# Designing a nanobody against a DUF3168 domain-containing protein

Target, a DUF3168 domain-containing protein from Hyphomicrobiales: MTLVRDIIARLLELQTVFKTVGGAADFSLIEKRRSGTPAAYVMVADEASGENERVTGRILQRLETDIAVVIVTDNLSGARMGQAADDIEGLKAFVRARLIGFEPSDAAEPVSHISGDLIKAHGGAVWFEDRYSVPTYLEEQP

Starting nanobody, numbered sequentially along the chain: EVQLVESGGGVVQPGGSLRLSCVASRIDLSLDYVAWYRQTPGNQRDWLATIDIDGDTYYADSVKGRFTVSRDNAKNTVYLQMNSLRPEDTALYYCRDMFDDYWGQGTLVTVSS

Predicted starting complex, target first:
Amino acid sequence: MTLVRDIIARLLELQTVFKTVGGAADFSLIEKRRSGTPAAYVMVADEASGENERVTGRILQRLETDIAVVIVTDNLSGARMGQAADDIEGLKAFVRARLIGFEPSDAAEPVSHISGDLIKAHGGAVWFEDRYSVPTYLEEQP
Amino acid sequence: EVQLVESGGGVVQPGGSLRLSCVASRIDLSLDYVAWYRQTPGNQRDWLATIDIDGDTYYADSVKGRFTVSRDNAKNTVYLQMNSLRPEDTALYYCRDMFDDYWGQGTLVTVSS
């Protein structure tokens, strides 16, 4: 199972405010393909393994996984006034409301927020990165 | 004028299957995210499934494993294959073009016990 696919589906649920919710491959092609804004791109940002937790038997390690959600909006033209969900602050709130406490199928603990960083703001476009902790386990297969 | 037209709805017994179609005109569905929703009276539209530009698919938990979304680019058509239908699947089914936010008029699915 993939954490990224579960998070993408979570952001698509109900009446999503995003025109695009994609993964790393979609993000890598953002300047080469038509995409709708506001957009969210979900990817693994970092992984760090803990030590083996078993004295004997198959290897079991905790995997500390950080998930980045990159929010992209375009306020250059058609900037709608007064629609908080289209503002970067409204988009951040939407993602945080959907993800904090969510339990992807492979997660060891519910999703929690780590940090947020402005990536760039240029030409009426804003790119903002939220980071989330989604710990899992790695286990030796039979 | 952009137009999305759903079809394939009808009456089916529990456990049955239906395939819905969403045909677009004046917009290329292969360059867009396309989603399926359903609505029962008095409720908001519920998201069911999305197919992205690369053909990756995502599903709501209530339909995962029973419904499959697919696309035929040659026909500018997106399908929703619905299997193992249950009475609670009775609803008006819509397709939605995400980038330009167009909706079809809906096609009715009735699963009668």

Every structure and outcome here was computed, and none comes from a binding measurement.

## The aromatic contacts of CDR2 and CDR3

The first variant, Y58Q+M98Y, was predicted to be very harmful. In the starting design, which served as the template, the binder's Tyr58 in CDR2 lay against Arg5, Ile8 and Leu12 on a target helix. Met98 in CDR3 only grazed the target's Thr16, Phe18 and Lys19. The variant traded a broad ring for a polar amide at one site and added bulk at the other. No reliable binding pose emerged, and the blame could not be divided between the two mutations.

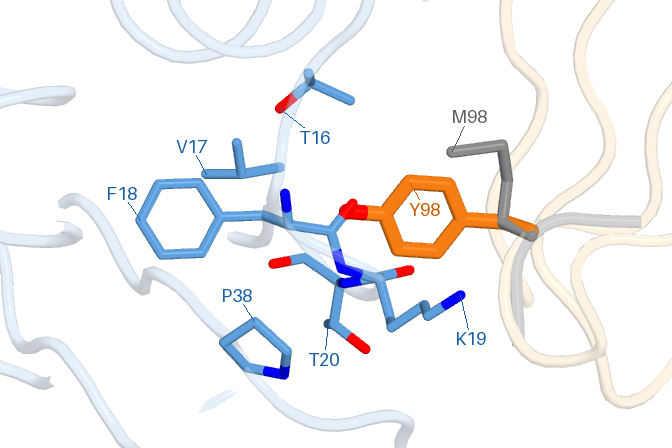
M98Y near target Thr16, Phe18, Lys19 and Thr20, with the old side chain in gray, the new one in orange and target residues in blue. Throughout, dashed lines are the polar contacts of just the one model drawn; the discussion ignores those that don't recur across predictions.

With Y58L alone, predicted binding was much weaker. Leucine kept the position hydrophobic, yet the complex had no dependable pose. A flat ring can cover both the aliphatic stem of the target's Arg5 and the neighboring Ile8 and Leu12, and a shorter, branched side chain may be unable to span that patch.

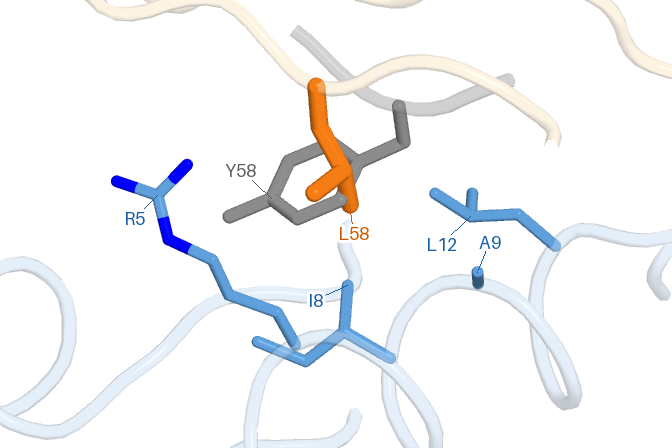
Y58L beside target Arg5, Ile8, Ala9 and Leu12.

F99E, in CDR3, was predicted to do great harm. The binder's Phe99 had nestled between the target's Lys19 and Thr20 on one side and Arg34, Ser35 and Gly36 on the other. Glutamate might seem suited to a site with lysine and arginine nearby, but the variant could not be docked with confidence. The site probably values nonpolar surface more than a complementary charge.

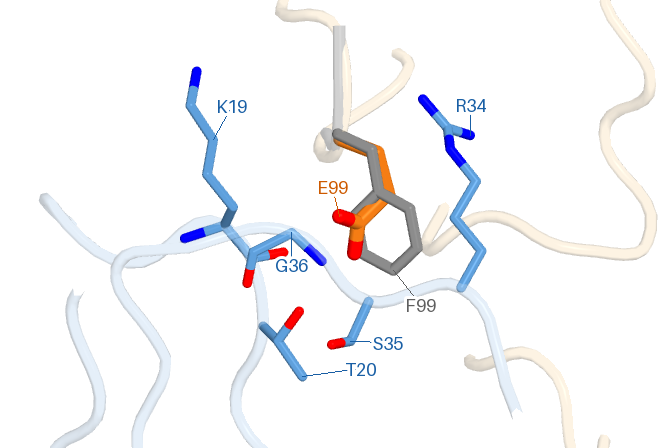
F99E among target Lys19, Thr20, Arg34, Ser35 and Gly36.

Y58G also left predicted binding far weaker. Glycine removed the entire side chain that had covered the target's Arg5, Ile8 and Leu12, and no convincing pose remained. Together with the leucine result, this suggested that the helix needs a large, flat partner.

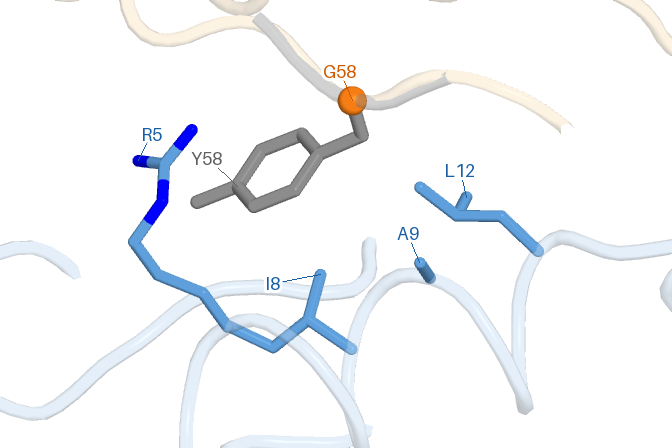
Y58G facing target Arg5, Ile8, Ala9 and Leu12.

## Around the target's arginines and Lys19

Next came D100E, for which predicted binding fell sharply. The binder's Asp100 had formed a salt bridge with the target's Arg34. Glutamate carries the same charge on a chain one carbon longer, yet the variant gave no trustworthy pose. The contacts offered little explanation for so large an effect.

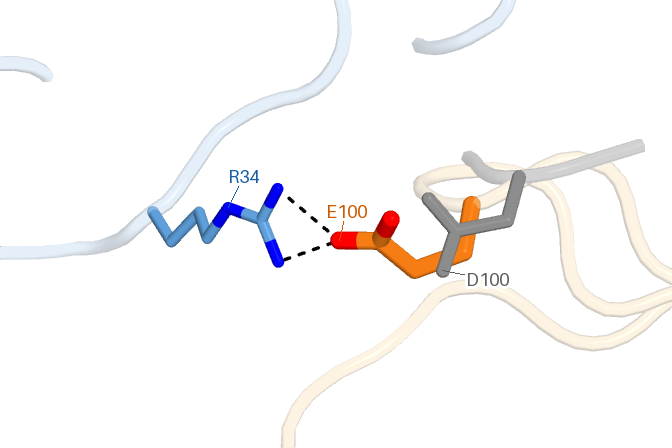
D100E next to target Arg34.

L31W, in CDR1, was predicted to be highly harmful. The binder's Leu31 had made only glancing contact with the target's Arg34. Tryptophan can stack against arginine, but here the complex lost its well-defined pose. The large indole may have crowded the interface or disturbed CDR1 itself.

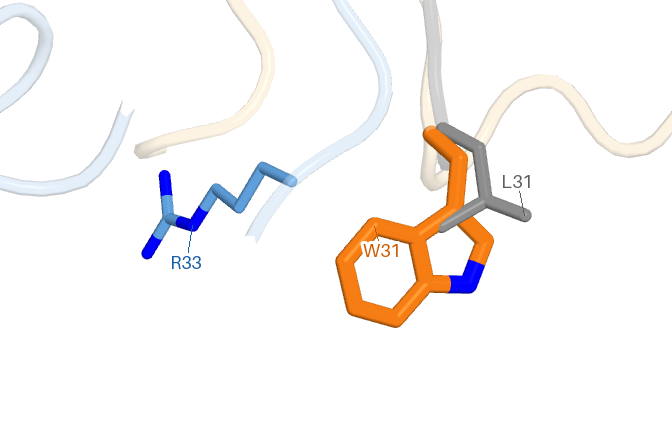
L31W near target Arg33.

For I53T, in CDR2, predicted binding was stronger. The binder's Ile53 had brushed the target's Arg33 and Arg34, while Thr53 merely brushed Arg33, so no new contact accounted for the gain. Threonine keeps isoleucine's branched shape but is smaller and polar, which may suit the edge of a charged surface. This variant became the template.

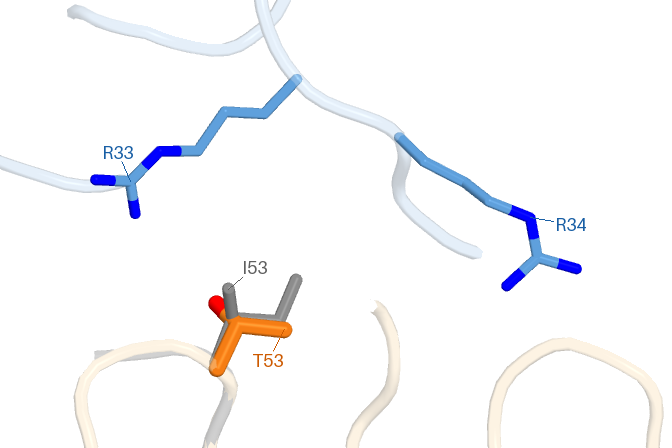
I53T beside target Arg33 and Arg34.

D101E was predicted to weaken binding greatly. The binder's Asp101, in CDR3, had formed a salt bridge with the target's Lys19 in the starting design, though it was only in light contact in the current template. With glutamate, no credible pose was found. Such a slight contact hardly explained the loss, and an effect on the shape of CDR3 was one possibility.

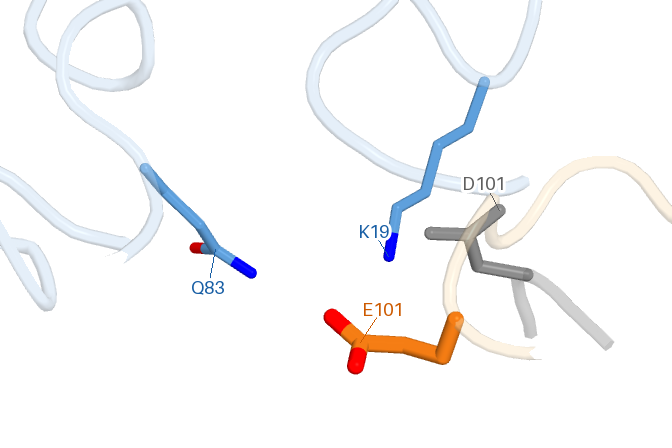
D101E with target Lys19 and Gln83.

## The central strand and its charged neighbors

The pair Y33M+F99W was predicted to be very harmful. The binder's Tyr33, in CDR1, had rested on the target's strand residues Thr20 and Val21 and hydrogen bonded to the Val21 backbone. Met33 lacked that bond and lay against Thr20, Gly22 and Asp26. Trp99 gave up the contacts of Phe99 with Lys19 and Thr20, settling against the target's Asp26, Arg33, Arg34 and Ser35, with a backbone hydrogen bond to Gly36.

The whole nanobody shifted as well. Its Asp32 switched salt-bridge partners from Arg34 to Arg33, and its Leu31 backbone bonded to Arg33. The binder's Gln44 replaced Arg45 in bonding to the target's Gln15, and its Thr50 left Leu12. The new contacts apparently did not repay the losses, though neither mutation could be singled out.

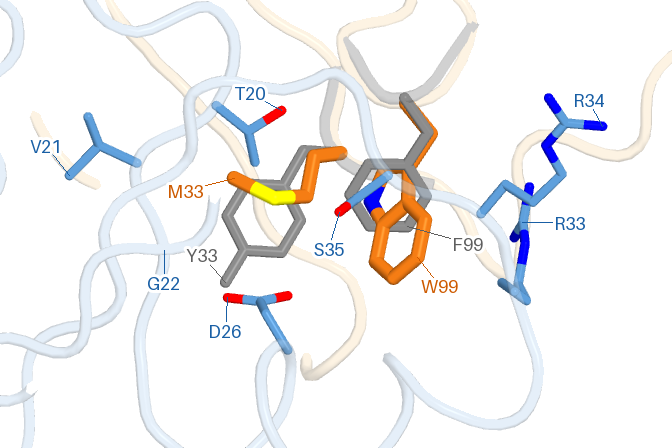
Y33M+F99W with target Thr20, Val21, Gly22, Asp26, Arg33, Arg34 and Ser35.

With D54R+D100E, predicted binding was far weaker. The binder's Asp54, in CDR2, had sat uncomfortably close to the target's Asp26 but formed a salt bridge with Arg33, while Asp100 paired with Arg34. Arginine at position 54 could in principle attract Asp26, but it would also repel Arg33. The variant had no reliable pose in which to check either effect.

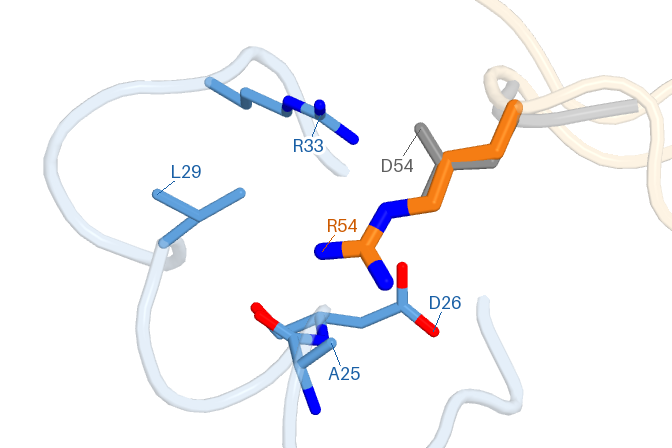
D54R near target Ala25, Asp26, Leu29 and Arg33.

D100E by itself, now on the template carrying Thr53, was predicted to be harmless, with binding about unchanged. Glu100 preserved the salt bridge to the target's Arg34, although the binder's Phe99 lost contact with Thr20. The mutation was not kept. Its very different showing on the starting design warned that an outcome can depend on the background. It also pointed to D54R as the likelier source of trouble in the preceding pair.

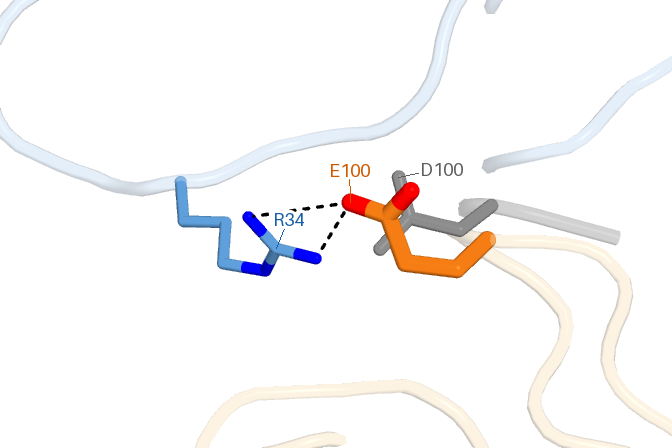
D100E alongside target Arg34.

Y33S was predicted to harm binding severely. Where the binder's Tyr33 had covered the target's Thr20 and Val21 and bonded to the Val21 backbone, Ser33 made no lasting contact. Serine retains a hydroxyl but is presumably too short to reach the strand or fill the space beside it.

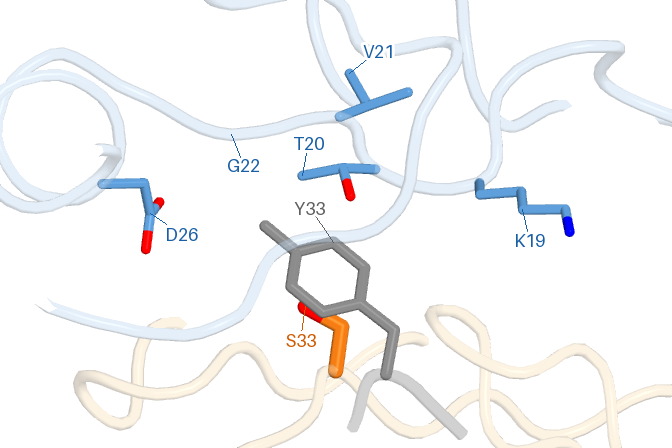
Y33S opposite target Lys19, Thr20, Val21, Gly22 and Asp26.

F99I gave weaker predicted binding. Ile99 still met the target's Arg34, Ser35 and Gly36 but no longer reached Lys19 or Thr20. The binder's Tyr33 also let go of Val21 and hydrogen bonded to Asp26 instead, while its Asp61 came close to the like-charged Glu13. Isoleucine cost less than glutamate had, consistent with a site that prefers a nonpolar side chain long enough to touch both walls.

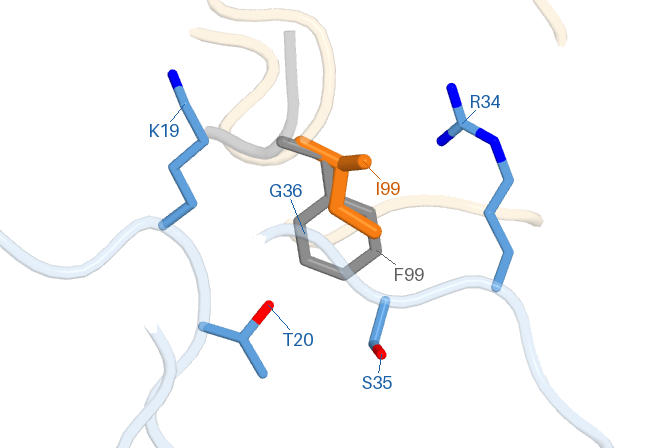
F99I between target Lys19 and Thr20 and the Arg34 to Gly36 loop.

The CDR2 pair D54L+D56W was predicted to be strongly harmful. Leucine removed the repulsion between the binder's Asp54 and the target's Asp26, but also the salt bridge to Arg33. Tryptophan replaced an aspartate that had only skimmed the target's Arg5. No convincing pose resulted. Two hydrophobic side chains may have been a poor match for this charged surface, but their separate effects were unknown.

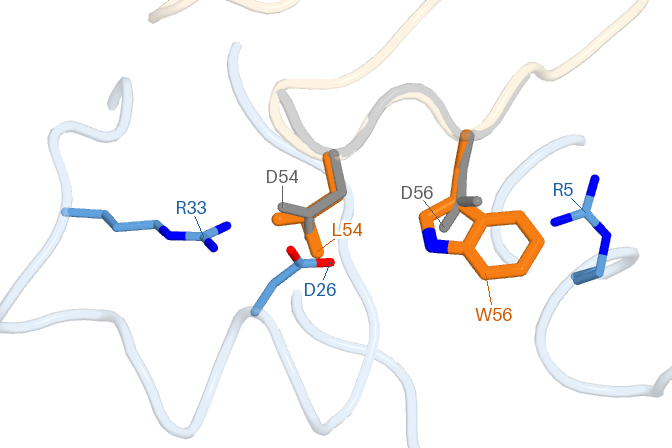
D54L+D56W with target Arg5, Asp26 and Arg33.

Y33L was predicted to be helpful. Leu33 gave up the tyrosine's contact and hydrogen bond with the target's Val21, stayed on Thr20 and added packing against Asp26. The nanobody shifted, moving its Asp54 away from the like-charged Asp26 and its Thr50 off Leu12. The binder's Asp32 exchanged Arg34 for Arg33, its Leu31 backbone bonded to Arg33, and its Gln44 came to rest against Gln15.

The Val21 hydrogen bond was therefore dispensable, and position 33 seemed to need enough nonpolar bulk to reach Thr20. That was no guarantee, since Y33M+F99W had met the same condition and made several of the same rearrangements while faring much worse. Relief of the repulsion at Asp54 may have contributed here. The variant, carrying Thr53 and Leu33, became the template.

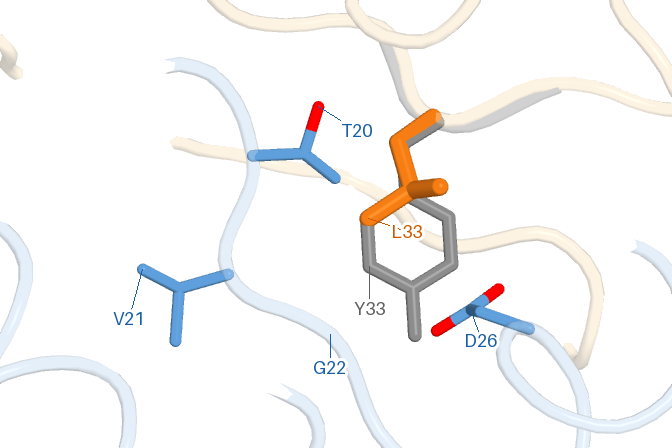
Y33L against target Thr20, Val21, Gly22 and Asp26.

G55S+D100Q made predicted binding stronger. Position 55 in CDR2 had no persistent target contact as either glycine or serine. The binder's Asp100, which in this template paired with the target's Arg33, became a neutral glutamine that only grazed Arg34. The salt bridge from the binder's Asp32 to Arg33 disappeared too. These contacts did not explain the gain, and neither mutation could claim it alone, but exposed salt bridges often contribute little because water competes for both partners. Both mutations were kept.

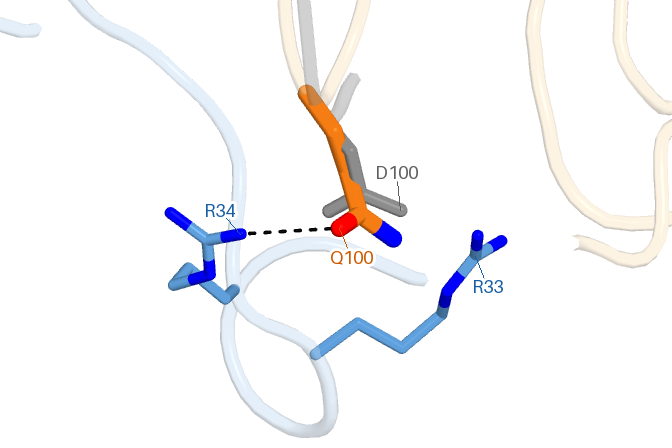
D100Q near target Arg33 and Arg34.

## The interface as a whole

The best design combined Y33L, I53T, G55S and D100Q. Its predicted binding was much stronger than that of the starting nanobody, and its interface was modelled with confidence.

Final sequence: EVQLVESGGGVVQPGGSLRLSCVASRIDLSLDLVAWYRQTPGNQRDWLATIDTDSDTYYADSVKGRFTVSRDNAKNTVYLQMNSLRPEDTALYYCRDMFQDYWGQGTLVTVSS

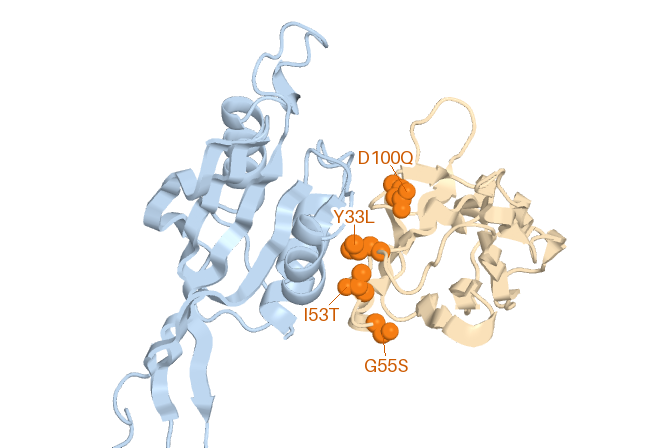
The final complex, with the target in pale blue, the binder in pale orange and the side chains that differ from the start as orange spheres.

The predictions favor a binder anchored by two aromatic residues. Tyr58 covered the target's Arg5 and Ile8, while Phe99 ended up against Thr20, Ile30, Ser35 and Tyr41, with a backbone hydrogen bond to Gly36. Position 33 is best served by a medium-sized hydrophobic residue such as leucine, lying on the target's Thr20 and Asp26. The framework's Trp47 on Ala9, Leu12 and Glu13, and residues 44 to 46 around Gln15, extended the modelled interface, though they were never varied.

Around that core, the predictions favor compact polar side chains. In the final model, the binder's Thr53 hydrogen bonded to the target's Asp26, and its Asp56 and Asp101 formed salt bridges with Arg5 and Lys19. Position 100 did not need a charge in that design. The changes to avoid are shrinking either aromatic anchor, putting an acid at 99, cutting 33 down to serine, placing tryptophan at 31 and lengthening Asp101. Asp54 is also safer left alone, although it was only ever replaced alongside another mutation.